Interviewer: The target is a pyridoxamine 5'-phosphate oxidase family protein from Candidatus Saccharibacteria bacterium.

Target sequence: MTHATSLTPGTHAPLRDRQKRILGFLQEQHIGVLSTVTPDGNPHGAVVYYTIDDTFDIHILTKTGTRKYDNMVHNSHVTLTVCRSETQTTAQVTGIAAERSGRNDINQVASDIATKTRHNADDGLPPIMKLQAGTFTTFRIKPVQIRMAIYARPVPGNYDEIFDSIESFDLSAQN

Starting minibinder: DNEDDNVELLMKAIWVLHHTDDPEDKKILEEAIEAYKKGDYELMQKLLKKFVKRNPGFSIFFFK

Co-folded model of the target and the binder:
Amino acid sequence: MTHATSLTPGTHAPLRDRQKRILGFLQEQHIGVLSTVTPDGNPHGAVVYYTIDDTFDIHILTKTGTRKYDNMVHNSHVTLTVCRSETQTTAQVTGIAAERSGRNDINQVASDIATKTRHNADDGLPPIMKLQAGTFTTFRIKPVQIRMAIYARPVPGNYDEIFDSIESFDLSAQN
Amino acid sequence: DNEDDNVELLMKAIWVLHHTDDPEDKKILEEAIEAYKKGDYELMQKLLKKFVKRNPGFSIFFFK
């Protein structure tokens, strides 16, 4: 009974420490599932390469004429979900996507993706590159909320604790 | 000088790197990716042609 306060879900750690842990996780991963909304209001999911900077802005590389491109142009509300099963960790970034189509934007995002992927060749399947109509572009996802959860491994007597920790913060409130 | 073509080659090289186990092929692809990061697109293309020589089935994938 006395263990209940050592690792409680929520925001008990200082904000700066929570930000460091979440940023560290998102910087170590290189792919995630981008959730977008179709013009008809339906969900759509796509595996994407992403990068994240120290302000938590996320950048993705895509092509014009794809479904995720059209969806984000129509509805800028997105969620990026990033998982690593080895550490039982899931992060979810909810934010607003805006197209950044300058040549310097495209080259920088491509270079950043190249840097990230050299560190983790075994970490699941990357997005399938297909030749499609359209040109390269990027989207900058300005985060509104980020949540990271680390799932507890089941132990006898601790069945009700699903998570080792849940950490989150709102970025829109800090602007 | 087609900047979109170089981005395409980069993304394809990254994809192939994740799916190759041969240490020499990994090294060639890693060097090609590094060349892109340095802005040496001619070297990147040269290294990818070296990879295709070793793996002819990738010729159309990289070079139309």

Designer: Every verdict on binding comes from scoring a predicted interface, so structures and outcomes alike are computed, not measured.

Interviewer: How does the binder fare with p.Asp4Asn/p.Ile14Leu/p.His18Asn/p.His19Arg?

Designer: The set is predicted to be harmless but no improvement, so the starting design remains the current lead. All four positions lie in helix 1. Originally, Asp4 forms a salt bridge with target Arg103, Ile14 rests against target Tyr49, Ala114 and Thr117, and both histidines touch target Pro126. The variant cannot be placed reliably, so its contacts are unknown.

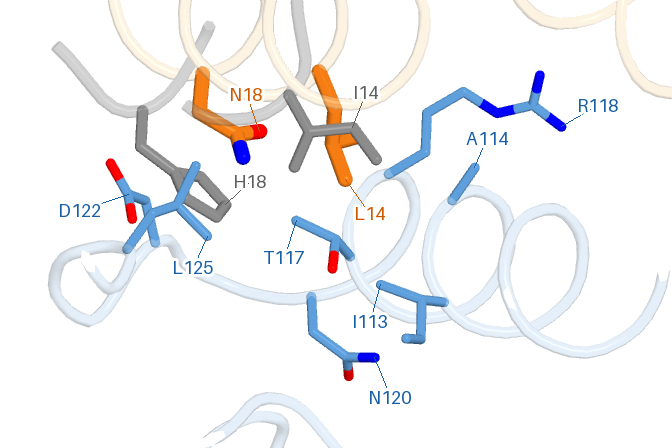
Replacements p.Ile14Leu/p.His18Asn, with old side chains gray, new ones orange and target residues, including Ala114, Thr117 and Asn120, blue. Dashes in these pictures mark polar contacts in a single prediction; the description keeps to bonds found in a majority of the models.

Interviewer: What about p.Glu3Ser/p.Leu10Ala?

Designer: That scores below the current lead. In helix 1, Glu3 pairs with the charge of target Arg103, and Leu10 covers target Ala110 and Ala114. The shorter side chains may give up both interactions, though the variant's position is uncertain.

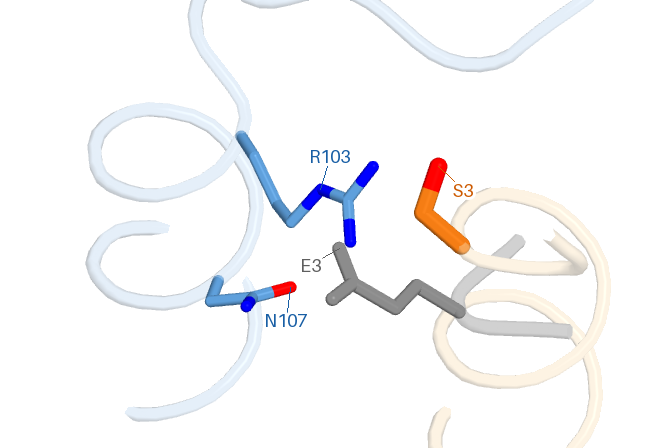
Replacement p.Glu3Ser with target Arg103 and Asn107.

Interviewer: And p.Val7Phe/p.Lys37Asp?

Designer: The calculation disfavors it. Binder Val7 sits against target Phe136, while Lys37, in helix 2, touches target Ala114 and hydrogen-bonds to Thr115. A phenyl ring might crowd the first site, and aspartate might cover the second poorly, but no dependable arrangement emerges to show either.

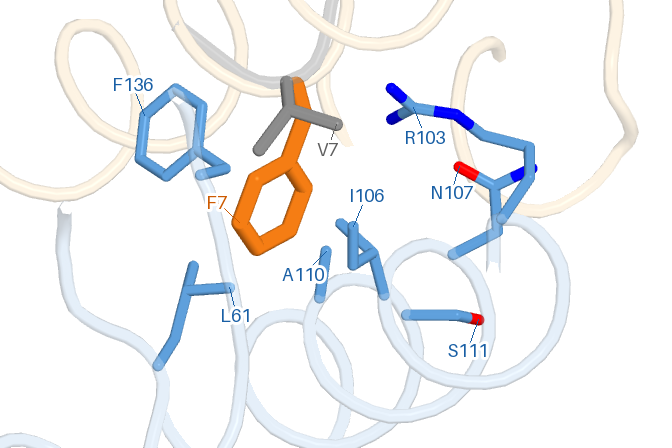
Replacement p.Val7Phe, overlaid on the earlier pose, with target Leu61, Ile106 and Phe136.

Interviewer: What does p.Glu3Asp/p.Asp4Leu do?

Designer: It is predicted to be harmful. Both original acids form salt bridges with target Arg103, and binder Asp4 also hydrogen-bonds to the backbone of target Phe136. Shortening one acid and removing the other could disturb that network, although the new contacts are unresolved.

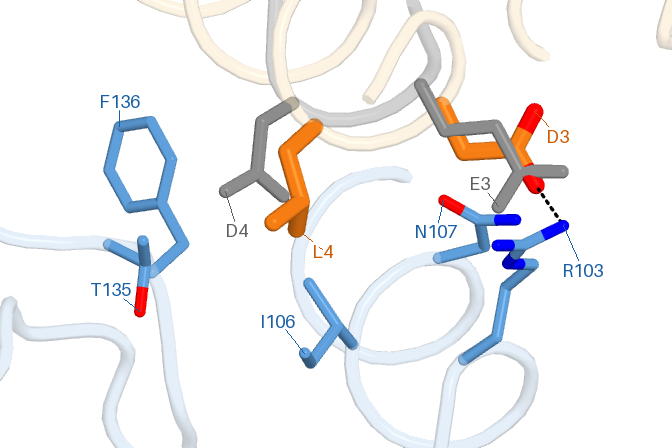
Replacements p.Glu3Asp/p.Asp4Leu with target Arg103, Thr135 and Phe136.

Interviewer: How does p.Leu10Tyr compare?

Designer: It is inferior by the score. Binder Leu10 lies on Ala110 and Ala114, one turn apart on a target helix. Such small residues let helices approach closely, so tyrosine may be too bulky. That is an inference, since the variant has no trustworthy placement.

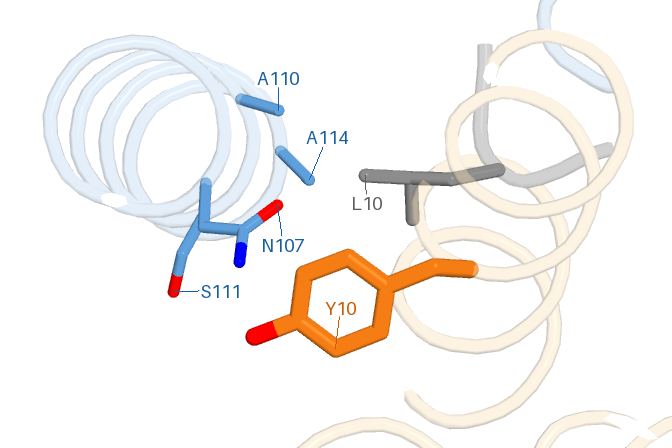
Replacement p.Leu10Tyr with target Ala110, Ser111 and Ala114.

Interviewer: What happens with p.Glu3Asp/p.Ile14Phe?

Designer: This step scores below the current lead. Aspartate has less reach than binder Glu3 toward target Arg103, and phenylalanine needs more room than binder Ile14 among target Tyr49, Ala114 and Thr117. Either could matter, and the modelled complex is too uncertain to say which.

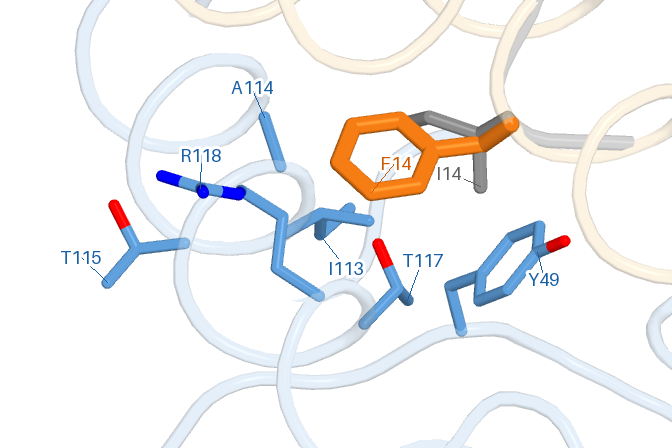
Replacement p.Ile14Phe, overlaid on the earlier pose, with target Tyr49, Ala114 and Thr117.

Interviewer: And p.Lys37Ile?

Designer: It scores far above the starting design and becomes the current lead. The lysine hydrogen-bonds to target Thr115 but holds a positive charge near target Arg118. Isoleucine instead nestles against target Ser111, Ala114, Thr115 and Arg118. Relief of repulsion together with nonpolar packing probably outweighs the lost bond.

Elsewhere, binder His18 gains a hydrogen bond to the backbone of target Thr117, binder Tyr36 gains one to target Asn107, and binder Met11 reaches target Ala110. A few contacts disappear, including the salt bridge from binder Glu8 to target Lys63.

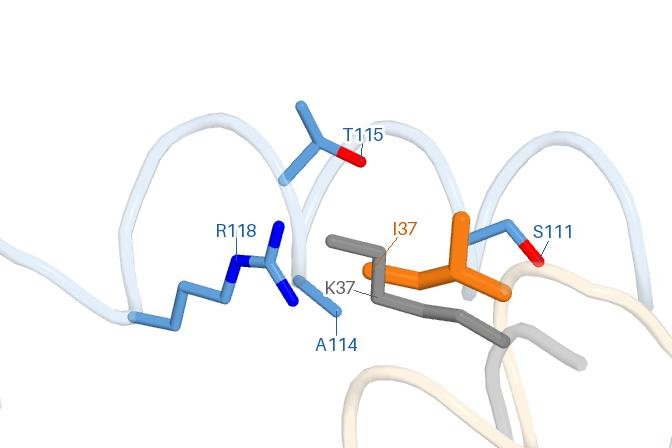
Replacement p.Lys37Ile with target Ser111, Ala114, Thr115 and Arg118.

Interviewer: With Ile37 carried forward, what comes of p.Leu17Ile/p.His18Phe?

Designer: The pair is disfavored by the calculation. In helix 1, Leu17 leans on target Arg118, whereas Ile17 makes no lasting contact. Binder Phe18 touches target Thr117, Ala121 and Pro126, but its ring cannot supply histidine's hydrogen bond to the target backbone. Either loss could be responsible.

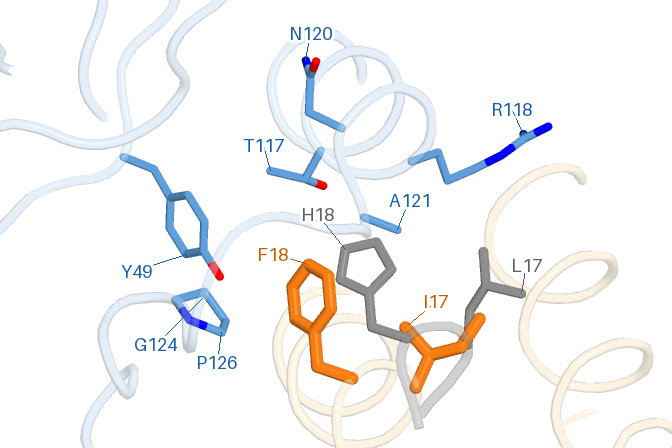
Replacements p.Leu17Ile/p.His18Phe with target Thr117, Arg118, Ala121 and Pro126.

Interviewer: What about p.Tyr36His?

Designer: That is predicted to be very harmful. Tyr36, in helix 2, hydrogen-bonds to target Asn107 and lays its ring over Ala110 and Ser111. The smaller histidine makes only a hydrogen bond to target Ser111, and binder Asp4 loses its salt bridge to target Arg103 and its packing against Phe136. Tyrosine's reach and surface may help seat the whole binder.

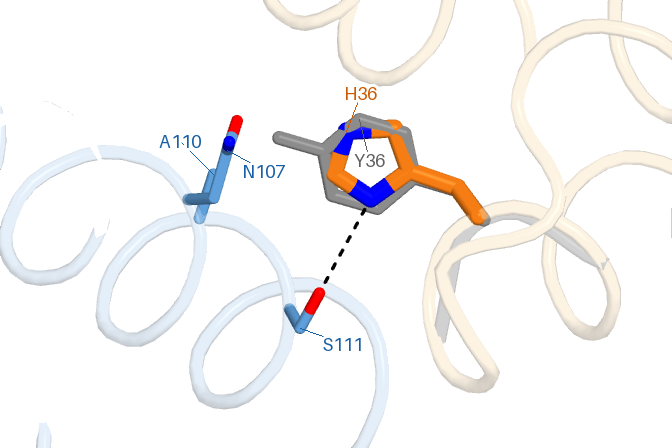
Replacement p.Tyr36His with target Asn107, Ala110 and Ser111.

Interviewer: How does p.Met11Gly fare?

Designer: It scores far below the current lead. Binder Met11 extends from helix 1 to target Leu61 and Ala110, while glycine only grazes target Ile128 and Met129. The salt bridge from binder Asp4 also goes. Removing the side chain probably leaves a hydrophobic gap, and glycine may loosen the helix too.

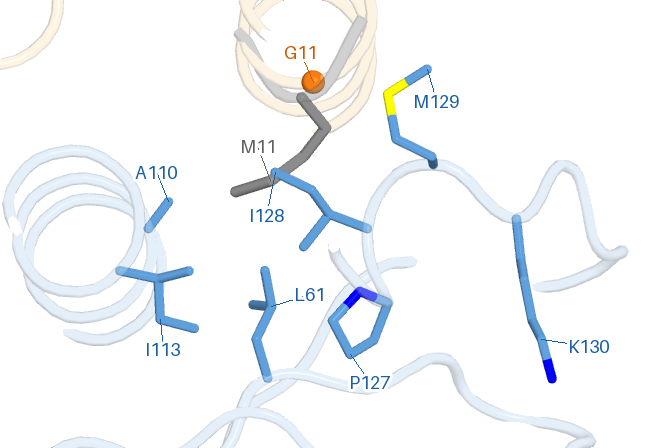
Replacement p.Met11Gly with target Leu61, Ala110, Ile128 and Met129.

Interviewer: And p.Ile14Gln?

Designer: By the score, it is inferior. Glutamine keeps isoleucine's contact with target Ala114 and adds a hydrogen bond to target Thr117. The contacts alone don't explain the decline, but one bond may not repay the cost of taking an amide out of water.

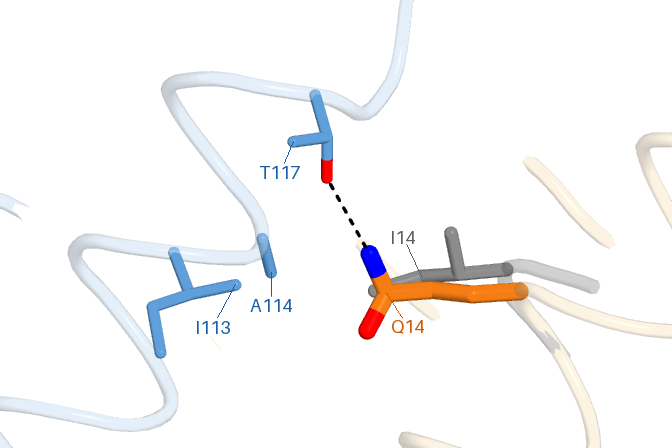
Replacement p.Ile14Gln with target Ile113, Ala114 and Thr117.

Interviewer: What does p.Leu10Ile do?

Designer: The calculation disfavors it. Leucine covers target Ala110 and Ala114, but isoleucine merely brushes Ala114. The two are the same size, so branching nearer the backbone seems to be a poorer fit. Binder Glu8 regains its salt bridge to target Lys63 without rescuing the design.

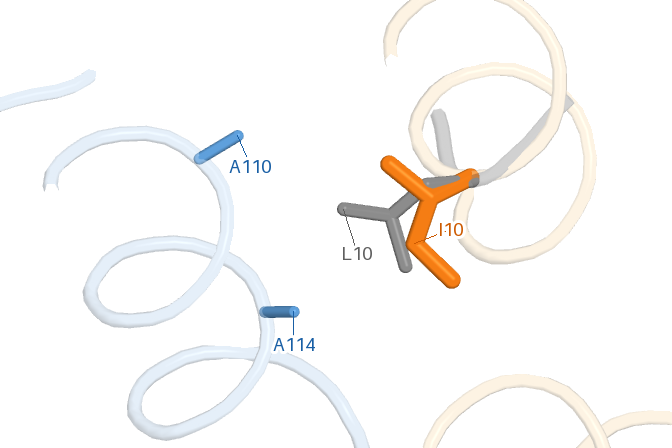
Replacement p.Leu10Ile with target Ala110 and Ala114.

Interviewer: And p.Leu10Phe at the same position?

Designer: It is far inferior by the score. Leucine's fit over the two target alanines gives way to a complex with no reliable arrangement. Tyrosine is also disfavored here, which points to the ring's bulk or shape more than to a hydroxyl group.

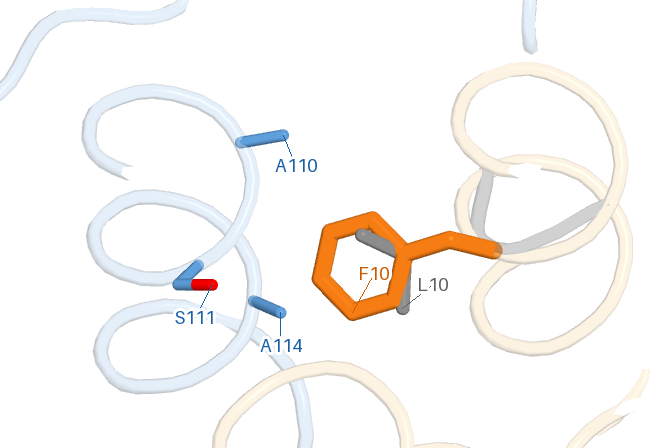
Replacement p.Leu10Phe, overlaid on the earlier pose, with target Ala110, Ser111 and Ala114.

Interviewer: What happens with p.Glu3Leu/p.Ile14Leu?

Designer: This step is predicted to be helpful, and both replacements join the current lead. Binder Leu3 gives up glutamate's salt bridge but still lies along target Arg103 and adds Ile106. Binder Leu14 keeps the contact with target Ala114 and adds Arg118. Binder Asp4 loses its salt bridge too, so nonpolar contact may more than replace these charge pairs. Neither leucine can be credited separately.

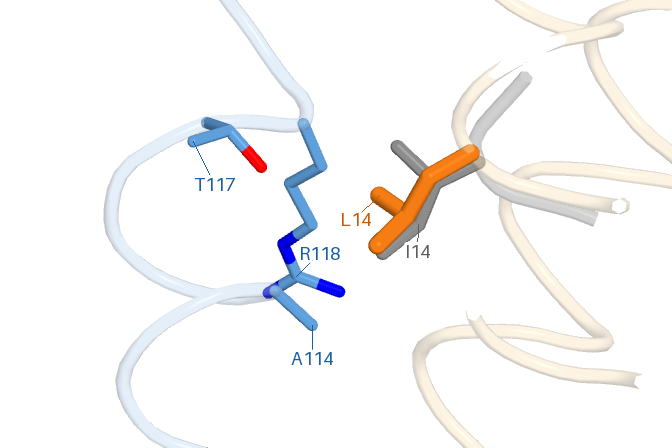
Replacement p.Ile14Leu with target Ala114, Thr117 and Arg118.

Interviewer: How about p.Leu3Arg/p.Val7Ile/p.Leu10Asp/p.Glu34Arg?

Designer: The calculation strongly disfavors that set. Binder Leu3 touches target Arg103, and binder Glu34 forms a salt bridge with target Arg118, so both new arginines could face like charges. Binder Asp10 would put a charge on the target's alanine patch, and Ile7 would add bulk by target Phe136. These remain possibilities, as the variant's placement is unclear.

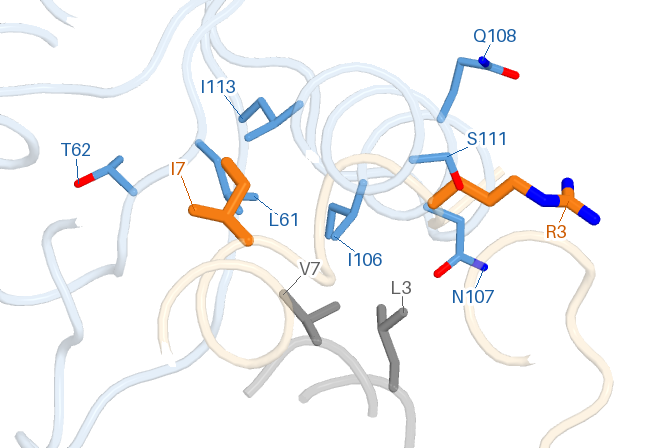
Replacements p.Leu3Arg/p.Val7Ile, overlaid on the earlier pose, with target Leu61, Ile106 and Asn107.

Interviewer: And p.Glu8Leu/p.Leu10Trp?

Designer: It scores far below the current lead. Binder Glu8 only skims target Lys63, Leu131 and Phe136, while Leu10 sits on the target alanines. The new contacts are unknown. The other aromatics at position 10 make tryptophan the likelier cause, though this step doesn't isolate it.

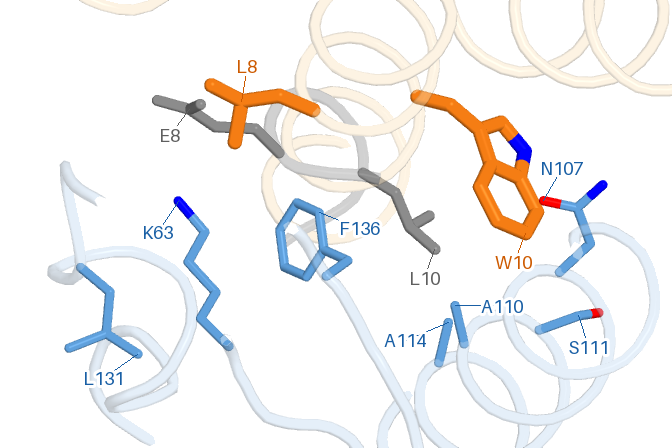
Replacements p.Glu8Leu/p.Leu10Trp with target Lys63, Ala110, Ala114 and Leu131.

Interviewer: What comes of p.Val7Thr/p.Glu8Ile/p.Trp15Tyr/p.Ile37Lys?

Designer: Together they are predicted to be very harmful. Besides changing the lightly engaged Glu8, they alter binder Val7 against target Phe136, binder Trp15 against target Pro127 and Met129, and binder Ile37 against target Ser111 and Ala114. No convincing complex results. Restoring lysine reverses a large earlier gain and plausibly contributes.

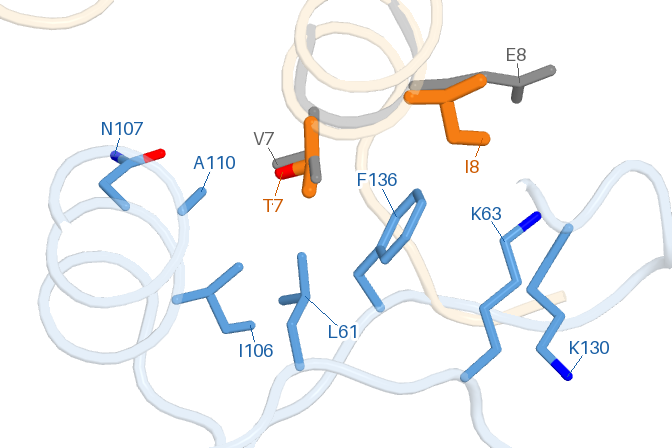
Replacements p.Val7Thr/p.Glu8Ile, overlaid on the earlier pose, with target Leu61, Lys63 and Phe136.

Interviewer: How does p.Asp4Asn do alone?

Designer: It is predicted to be harmless, scoring about level, and the current lead keeps Asp4. Both residues touch target Thr135 and Phe136 and hydrogen-bond to the latter's backbone. With the salt bridge already gone, the charge appears dispensable.

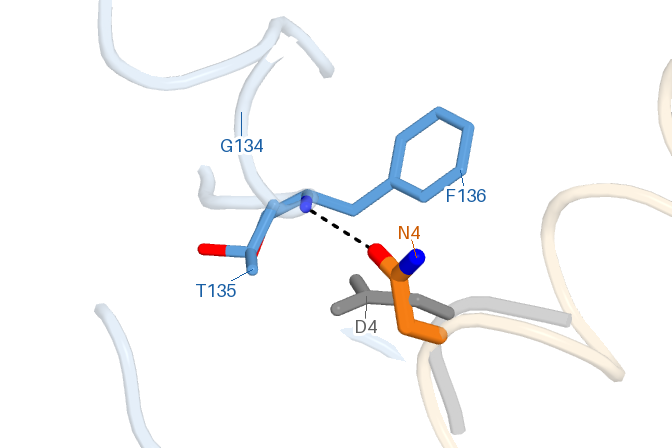
Replacement p.Asp4Asn with target Gly134, Thr135 and Phe136.

Interviewer: What about p.Leu17Ile/p.Glu30Asp/p.Tyr41Phe/p.Val52Thr?

Designer: That is superior by the score, and all four enter the current lead. In helix 2, Glu30 hardly meets target Arg118, whereas Asp30 forms a salt bridge with it, hydrogen-bonds to it through the binder backbone, and also bonds to target His119. Binder Ile17 has less contact with that arginine than leucine does. In helix 3, Phe41 lacks tyrosine's hydrogen bond to target Asn107, and position 52 has no consistent target contact either way.

Elsewhere, binder Met11 gains target Ile128, while binder Trp15 loses target Met129. The Asp30 network is a plausible source of the improvement, but no variant tests it alone.

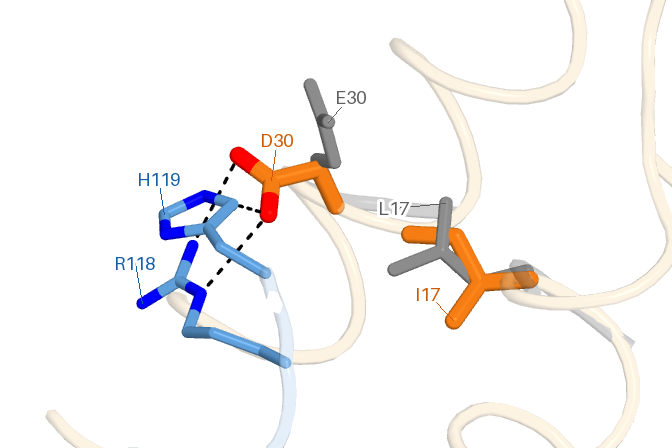
Replacements p.Leu17Ile/p.Glu30Asp with target Arg118 and His119.

Interviewer: Which design is best overall?

Designer: That one, which scores far above the start and has a confidently predicted interface. It carries p.Glu3Leu/p.Ile14Leu/p.Leu17Ile/p.Glu30Asp/p.Lys37Ile/p.Tyr41Phe/p.Val52Thr.

Its sequence is: DNLDDNVELLMKALWVIHHTDDPEDKKILDEAIEAYIKGDFELMQKLLKKFTKRNPGFSIFFFK

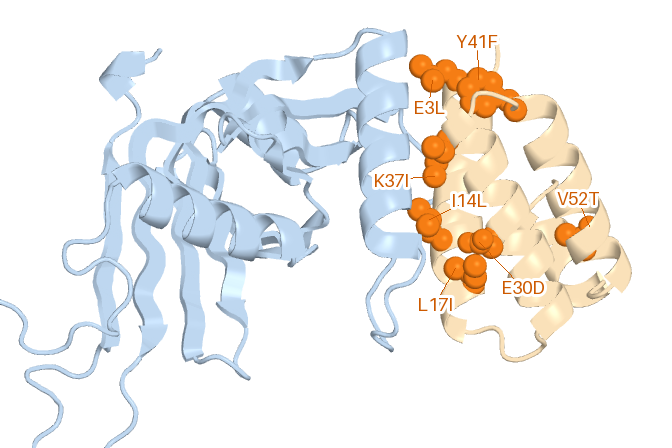
The whole final complex, with the target pale blue, the binder pale orange and side chains that differ from the start as orange spheres.

Interviewer: What does this target want from a binder?

Designer: The predictions favor a close, mostly nonpolar fit along the target helix bearing Ala110, Ser111 and Ala114. Single replacements give the clearest evidence. On the binder, they support isoleucine over lysine at 37, leucine at 10, a long hydrophobic side chain such as methionine at 11, and tyrosine at 36, where it both packs and reaches target Asn107. Position 14 does better with an aliphatic side chain than with glutamine.

Grouped replacements lend weaker support to binder Leu3 beside target Ile106, and to the binder acids Asp30 and Glu34 around target Arg118. Binder Val7 and either aspartate or asparagine at 4 meet target Phe136, while binder His18 hydrogen-bonds to the target backbone.

The predictions argue against aromatic rings or isoleucine at binder position 10, glycine at 11, histidine at 36, and positive charge near target Arg118. They also caution against trading a well-fitting nonpolar side chain for an extra hydrogen bond.